# Fitting a minibinder to a bacterial nucleotidyltransferase

A tryptophan, with its broad two-ring side chain, sits among histidines, greasy residues and glutamates on a helical face of the target, a bacterial nucleotidyltransferase. The binder is a miniprotein of 83 residues.

Target sequence: MRSDRERLLDILEAIEKIEQHKATQKPDFDADEMLQVWVVHYLQIIGEAASRISPELRAQYADIPWGQMIGTRHVLVHGYFEIDLDIVWTAVDVDLPELKRQVMNIISQLNQDEGIDSQPPDVPG

Starting binder: EEEEEEEEEEEELFELLIAFAVQAVITGKKRILDLFIKLAKEEFGIKEEDAKKLIQELNENPEDYTLEELEEKVKEFVKKLLQ

Structure prediction before any mutation:
Amino acid sequence: MRSDRERLLDILEAIEKIEQHKATQKPDFDADEMLQVWVVHYLQIIGEAASRISPELRAQYADIPWGQMIGTRHVLVHGYFEIDLDIVWTAVDVDLPELKRQVMNIISQLNQDEGIDSQPPDVPG
Amino acid sequence: EEEEEEEEEEEELFELLIAFAVQAVITGKKRILDLFIKLAKEEFGIKEEDAKKLIQELNENPEDYTLEELEEKVKEFVKKLLQ
């Protein structure tokens, strides 16, 4: 069973996979079917990981569009792509950089909380 | 070193192959299946019949798998073929 931190790391990794191969310009993306499949695949992985993050953490970080991410996966998984490539491109070009920063911030905060929880309590002597 | 860079490029190609197989299964699109078969044959030497068999086997019950489970099934199958 994967923790919320491990799910967030999965999201971060998927964003980085998209970044490795993204086109620099929209026309290059539109012409590259392999890149389109690559990007769509990792967007689906992001949505799946988001759907498995606890409701408590999602409520704590409500500025992240969890529902949109989960909903986008649902549309992409059902196998009929009338999805406008402009929408996919905007997700990659505009939305993912912000999501990456937000996810990295959450991971950093979770690491600090785990360290705080590991400190022993004071013992009266 | 040159060998470490080649391993990273080979791993990226492997991940591409896995992504294409998964997308061929869940979308059912012939175009994506054809791209998977081409990539499998040209970059990995996987016979067209074996690539099709993988997709057919997973297509029997595609909704029974999460994306993580599909990726693991595809990885296991491809690694077996490359032995």
């Amino acid at each position: 069973m994967r923790s919320d931190r491990e799910r967030l790391l999965d999201i971060l990794e998927a964003i980085e996979k998209i970044e490795q191969h993204k086109a620099t310009q929209k026309p290059d993306f539109d012409a590259d079917e392999m890149l389109q499949v690559w990007v769509v695949h990792y967007l689906q992985i992001i949505g799946e990981a988001a759907s498995r993050i606890s409701p408590e953490l999602r409520a704590q970080y409500a500025d992240i569009p969890w529902g949109q991410m989960i909903g986008t996966r649902h549309v992409l998984v059902h196998g009929y792509f009338e999805i406008d490539l402009d929408i996919v491109w905007t997700a990659v070009d505009v939305d993912l950089p912000e999501l990456k920063r937000q996810v990295m911030n959450i991971i950093s905060q979770l690491n600090q909380d785990e360290g705080i929880d590991s400190q022993p309590p004071d013992v009266p002597g | 070193e040159e060998e470490e860079e080649e391993e990273e490029e080979e791993e990226e190609l492997f991940e591409l192959l896995i992504a294409f197989a998964v997308q061929a299964v869940i979308t059912g699109k012939k175009r994506i299946l054809d791209l998977f078969i081409k990539l499998a044959k040209e970059e990995f030497g996987i016979k067209e019949e074996d690539a099709k068999k993988l997709i057919q086997e997973l297509n029997e019950n595609p909704e029974d798998y999460t994306l993580e489970e599909l990726e693991e099934k595809v990885k296991e199958f491809v690694k077996k073929l490359l032995q």

Every structure and every change in binding described here is computed, not measured. Each step mutates the parent sequence, meaning the best design so far. Residues belong to the binder unless marked as the target's.

## Step 1: E71L

Q: How does E71L look for binding?

A: Unremarkable, with predicted binding about the same. Leucine removes a negative charge from helix 4, but neither version settles into a reliable pose, so there are no contacts to compare. E71 stays.

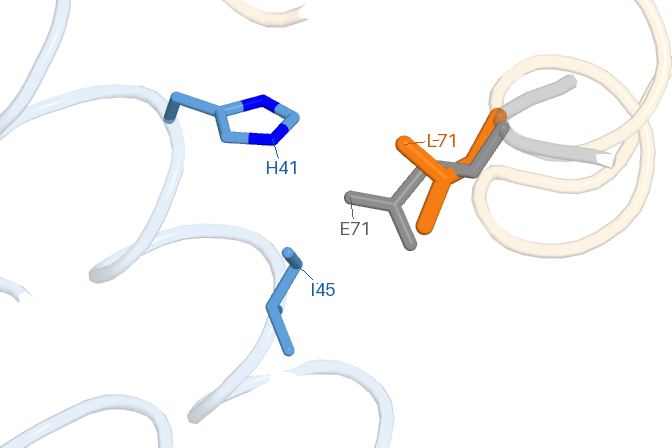
E71L beside target H41 and I45, with the old side chain gray, the new one orange and target residues blue. Only one of the repeated predictions is pictured each time, with dashes for its possible hydrogen bonds; the text counts only contacts that most of the models share.

## Step 2: T66S

Q: Could you check whether T66S gives the target a stronger partner than the parent sequence?

A: No, a roughly equivalent one is predicted. Serine keeps this loop residue's hydroxyl and drops its methyl group. The binder still has no dependable placement, and T66 stays.

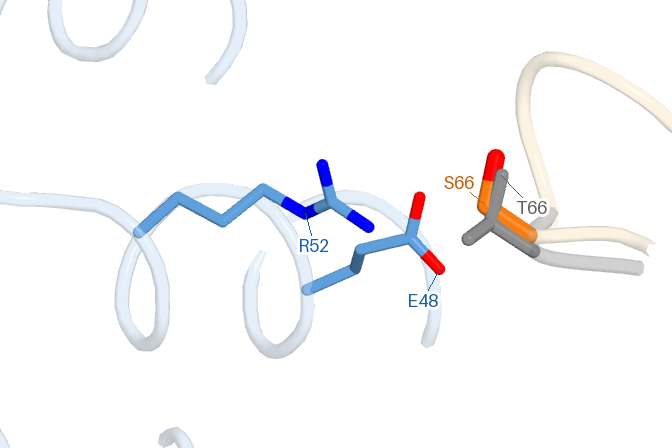
T66S with target E48 and R52.

## Step 3: L16W

Q: Does L16W do anything to binding at all?

A: Yes, it strengthens predicted binding. The binder now takes up a definite pose, with W16 on helix 1 resting against target H21, M34, L35 and W38. The large indole ring probably spans this aromatic and hydrophobic patch in a way leucine cannot. L16W enters the parent sequence.

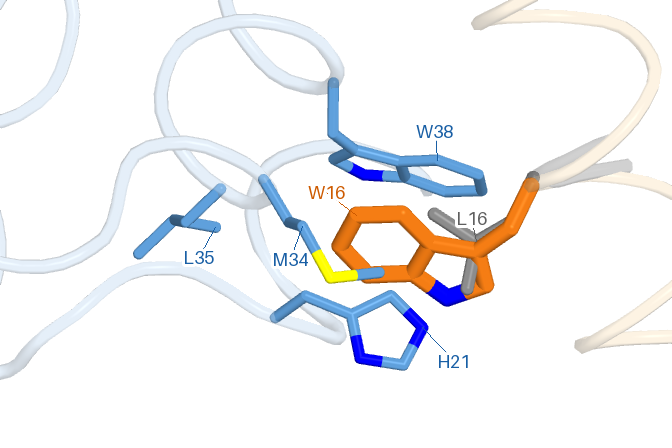
L16W with target H21, M34, L35 and W38.

## Step 4: V22D+Q23R+I26L+E68D

Q: Assume V22D+Q23R+I26L+E68D is introduced. Is binding predicted to drop?

A: Yes, it is predicted to drop steeply. In the parent sequence, V22 on helix 1 touches target H41, Q23 hydrogen-bonds to target H41 and Q44, and I26 only grazes the surface. On helix 4, E68 forms salt bridges with target R2 and R7. The variant has no reliable pose and is discarded. Two new charges around target H41 may be responsible, though no mutation is isolated.

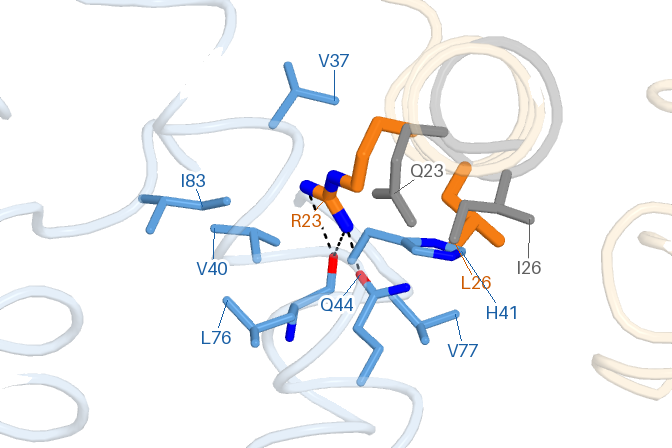
Q23R and I26L with target residues including V37, H41, Q44 and V77.

## Step 5: L67E

Q: Is L67E affinity-enhancing, affinity-reducing or affinity-neutral?

A: Strongly affinity-reducing, by prediction. L67 on helix 4 lies against target Q44, I45 and E48 and makes a backbone hydrogen bond to the last of these. Glutamate would replace a greasy contact with a negative charge beside another acid, which plausibly explains why the pose is lost. L67 stays.

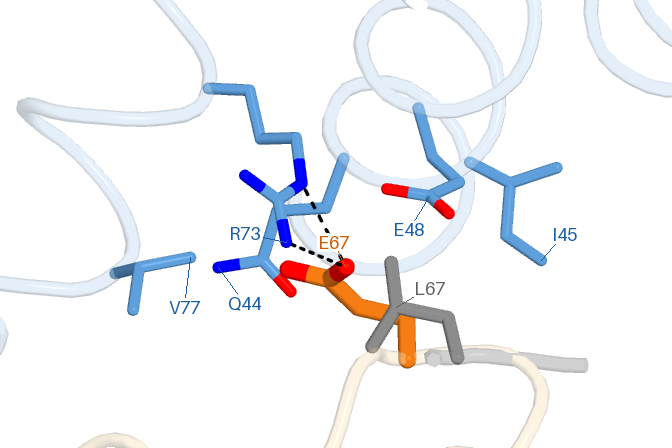
L67E with target residues including Q44, I45 and E48.

## Step 6: A19H+I26E+K29L+I32F

Q: What is the outlook for binding with A19H+I26E+K29L+I32F?

A: Very poor; modelled binding deteriorates sharply. Beforehand, A19 on helix 1 meets target H41 and I32 on helix 2 meets target V37, while I26 and the loop residue K29 make only glancing contact. Afterwards no placement is convincing. Larger rings at 19 and 32 may crowd the interface, but the four effects cannot be separated. None is kept.

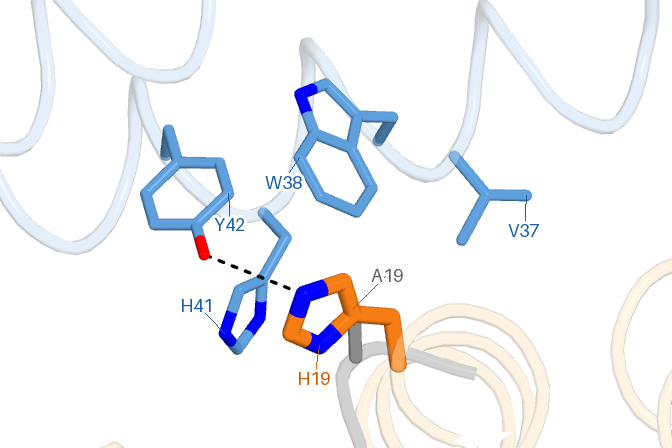
A19H with target V37, W38, H41 and Y42.

## Step 7: F20Q

Q: Does F20Q offer the target a stronger partner than the parent sequence?

A: No, a far weaker one is predicted. F20 on helix 1 covers target M34 and V37, next to the patch held by W16. Polar glutamine is presumably a poor match for those hydrophobic side chains, and the variant has no clear pose. F20 stays.

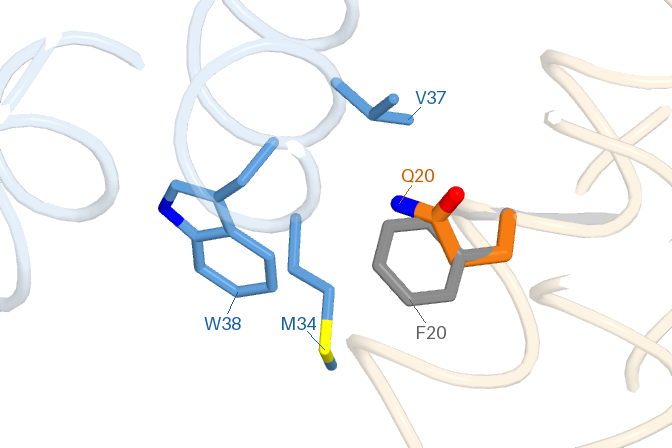
F20Q laid onto the earlier pose, with target M34, V37 and W38.

## Step 8: W16L+A19G+Q23F+L67M

Q: Does W16L+A19G+Q23F+L67M have any effect on binding?

A: Yes, it greatly weakens predicted binding. Four contacts change together: W16 with the patch around target W38, A19 with target H41, Q23 with target H41 and Q44, and L67 with the surface around target I45. No trustworthy pose remains, and the set is dropped. Undoing step 3 is a likely contributor, though the others may hurt too.

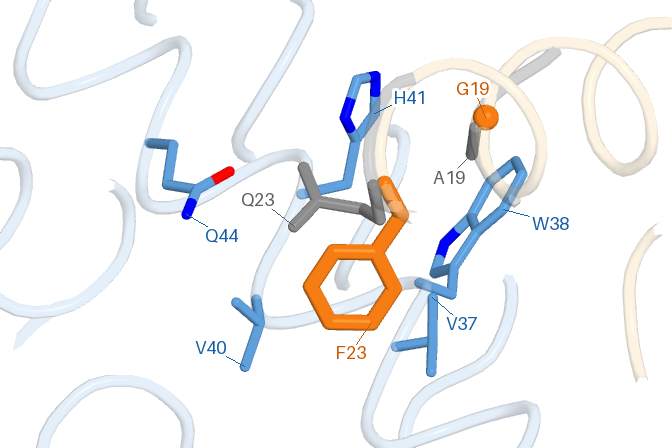
Q23F and A19G laid onto the earlier pose, with target V37, W38, V40, H41 and Q44.

## Step 9: N59R

Q: Suppose N59R is made. Is binding expected to fall?

A: No, it is expected to rise. Position 59 on helix 3 has no lasting contact with the target as either asparagine or arginine, so the contacts do not explain the gain. N59R is carried forward.

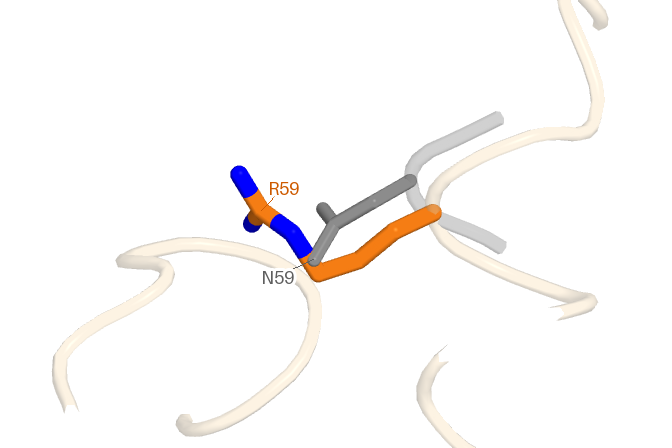
N59R, with no target residue close enough to draw.

## Step 10: L35F+L67I

Q: How would you categorise L35F+L67I: enhancing, reducing or neutral for affinity?

A: Affinity-enhancing, as computed. On helix 2, the binder's L35 touches only target E33, whereas F35 also reaches target M34. I67 preserves leucine's packing and backbone hydrogen bond. Nearby, T66 gains contact with target E48, while E68 sits close to that same acid and loses its salt bridge to target R2. Fuller cover of the methionine may explain the gain, but neither mutation is tested alone. Both are kept.

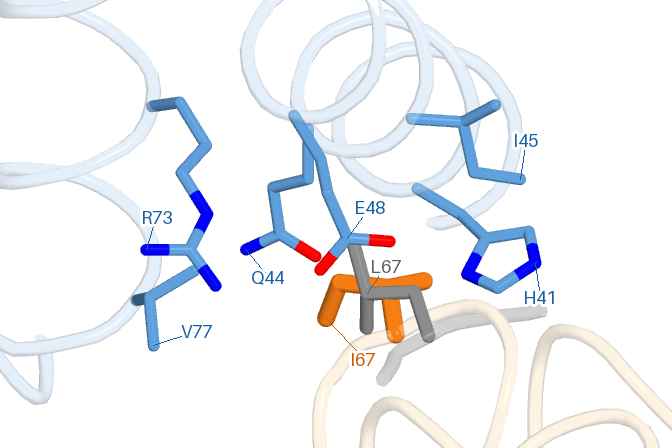
L67I with target residues including Q44, I45 and E48.

## Step 11: F77R

Q: How does binding look with F77R?

A: Promising: predicted binding improves. An aromatic residue on helix 4 becomes a charged one, yet neither steadily touches the target, leaving the reason open. F77R joins the parent sequence.

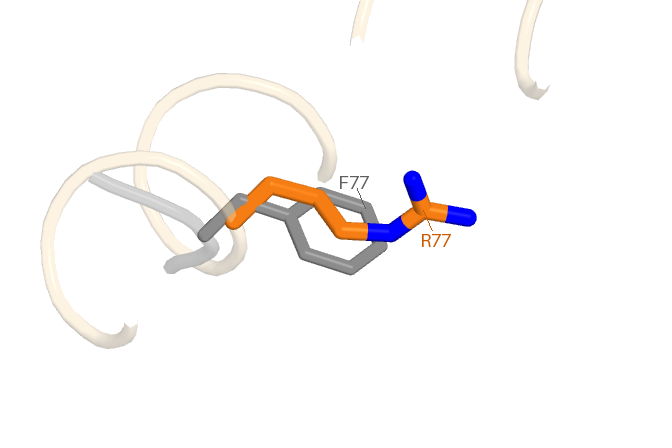
F77R, with no target residue near enough to show.

## Step 12: Q23L

Q: Would the target find a stronger partner in the Q23L variant?

A: No, a much weaker one, according to the prediction. Q23 on helix 1 lies against target V37 and H41 and hydrogen-bonds to target H41 and Q44. Leucine is similar in size but its side chain cannot make those bonds, so the loss of a reliable pose suggests that the amide matters. Q23 stays.

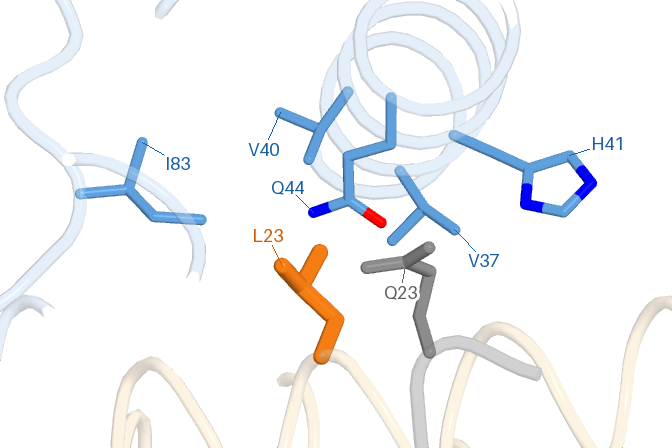
Q23L with target residues including V37, H41 and Q44.

## Step 13: I67W

Q: Does I67W change binding at all?

A: Yes, it severely weakens modelled binding. I67 fits against target I45 and E48, with a backbone hydrogen bond to the latter, while the tryptophan variant cannot be placed with confidence. Since leucine and isoleucine both fit, the indole is probably too bulky. The mutation is rejected.

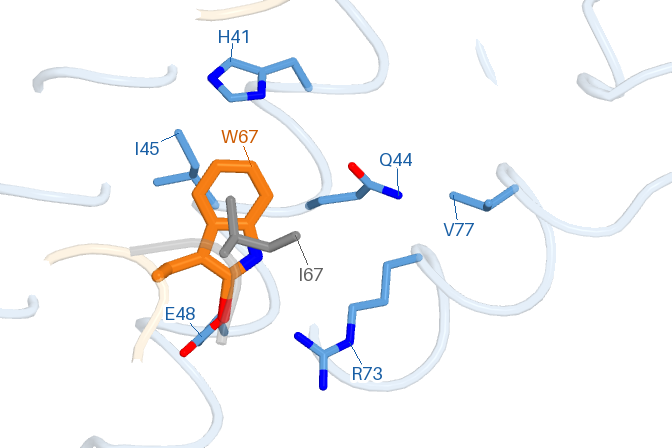
I67W with target residues including Q44, I45 and E48.

## Step 14: W16I+R31N+T66K+E71H

Q: If W16I+R31N+T66K+E71H is introduced, is binding predicted to drop?

A: Yes, a large drop is predicted. The set replaces the W16 ring beside target W38, the R31 salt bridge from helix 2 to target E33, the T66 contact with target E48, and the E71 hydrogen bond to target H41. No dependable pose survives. Step 3 makes the loss of tryptophan a suspect, but blame may be shared. The parent sequence is unchanged.

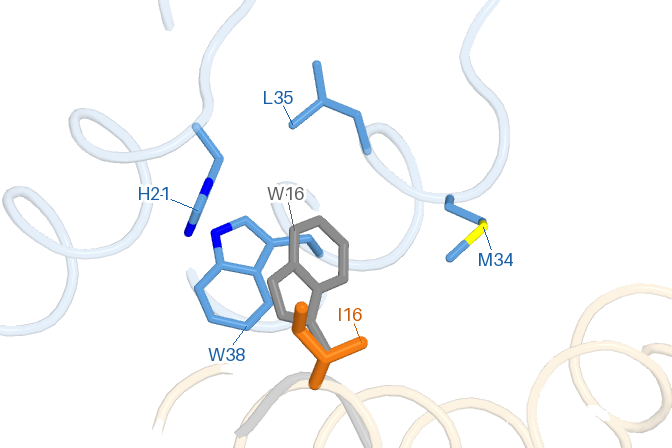
W16I laid onto the earlier pose, with target H21, M34, L35 and W38.

## Step 15: D64Y

Q: Which category fits D64Y: affinity-enhancing, affinity-reducing or affinity-neutral?

A: Affinity-enhancing, in the prediction. Neither aspartate nor tyrosine at this loop position keeps a contact with the target, so the interface offers no direct explanation. D64Y is retained.

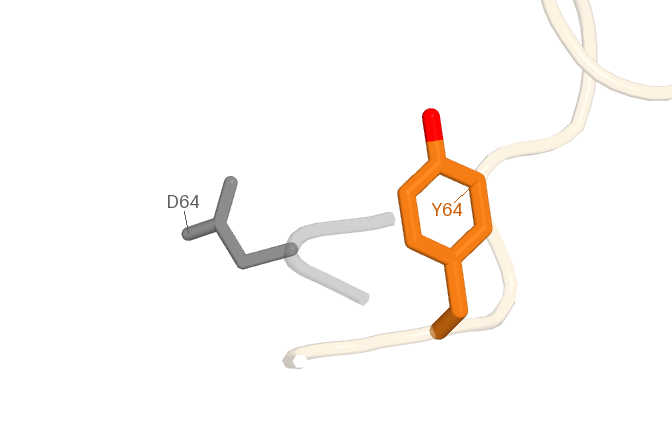
D64Y, with the old binder laid onto the new pose and no target residue close enough to draw.

## Step 16: I18T+A19V+I67L+E68R

Q: How does I18T+A19V+I67L+E68R look for binding?

A: Encouraging: computed binding improves. On helix 1, A19 touches target W38 and H41, and V19 adds target V37 and Y42. Position 18 makes no steady contact either way. The restored L67 lies against target Q44, I45 and E48, much as it does earlier.

E68 pairs with target R7 but sits near the like charges of target D10 and E48. R68 instead forms salt bridges with target D10 and E13, leans on target I45 and keeps the backbone hydrogen bond to target E48, although it lies near the positive target R2. Elsewhere, I32 loses contact with target Y80. Better charge matching and fuller packing are plausible causes, neither tested separately. All four mutations are carried forward.

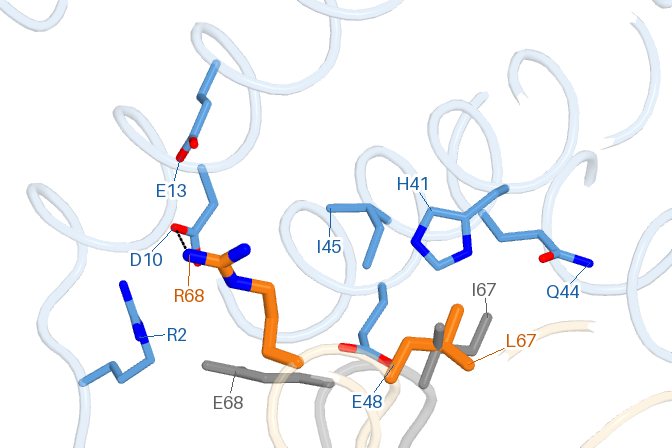
E68R and I67L with target residues including R2, D10, E13, I45 and E48.

## Step 17: E12G

Q: Can you tell whether E12G makes a stronger partner than the parent sequence?

A: It is predicted to make a comparable one. E12 on helix 1 touches and hydrogen-bonds to target H21, and glycine gives up both interactions. They appear to add little, perhaps because water can satisfy the same groups. E12 stays.

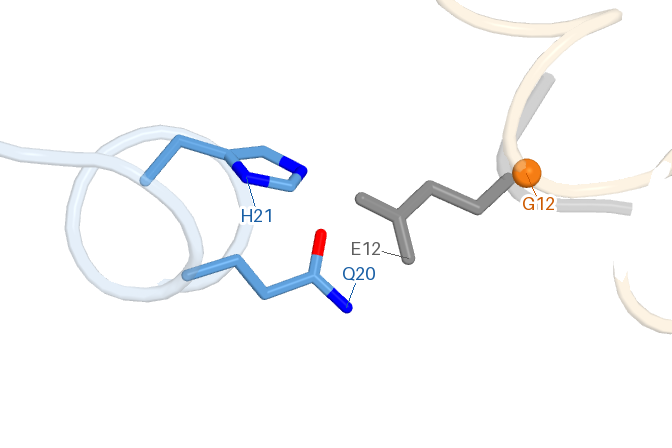
E12G with target Q20 and H21.

## The resulting design

The best design comes from step 16 and is predicted to bind far better than the start, with a confidently modelled interface. It carries L16W+I18T+A19V+L35F+N59R+D64Y+E68R+F77R.

Final binder: EEEEEEEEEEEELFEWLTVFAVQAVITGKKRILDFFIKLAKEEFGIKEEDAKKLIQELRENPEYYTLRELEEKVKERVKKLLQ

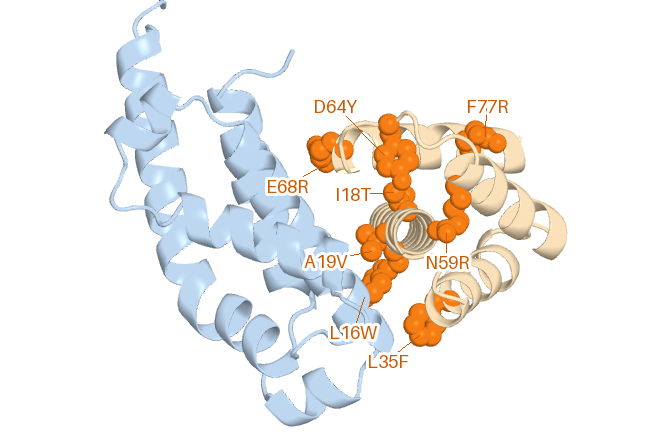
The whole final complex, with the target pale blue, the binder pale orange and side chains that differ from the start as orange spheres.

## What this target wants from a binder

The predictions favor tryptophan at 16 and phenylalanine at 20 over the patch around target M34, V37 and W38, glutamine at 23 to hydrogen-bond with target H41 and Q44, and leucine or isoleucine at 67 against target I45 and E48. Single mutations support the importance of all four positions.

With less certainty, since they arrive in groups, the predictions favor valine at 19, phenylalanine at 35 and arginine at 68 facing target D10 and E13. R31 and E71 supply further polar contacts, while R59, Y64 and R77 help without steadily touching the target.

The changes to avoid, by these predictions, are a smaller aliphatic residue at 16, a polar amide at 20, loss of the hydrogen bonds at 23, and either an acid or a bulky ring at 67.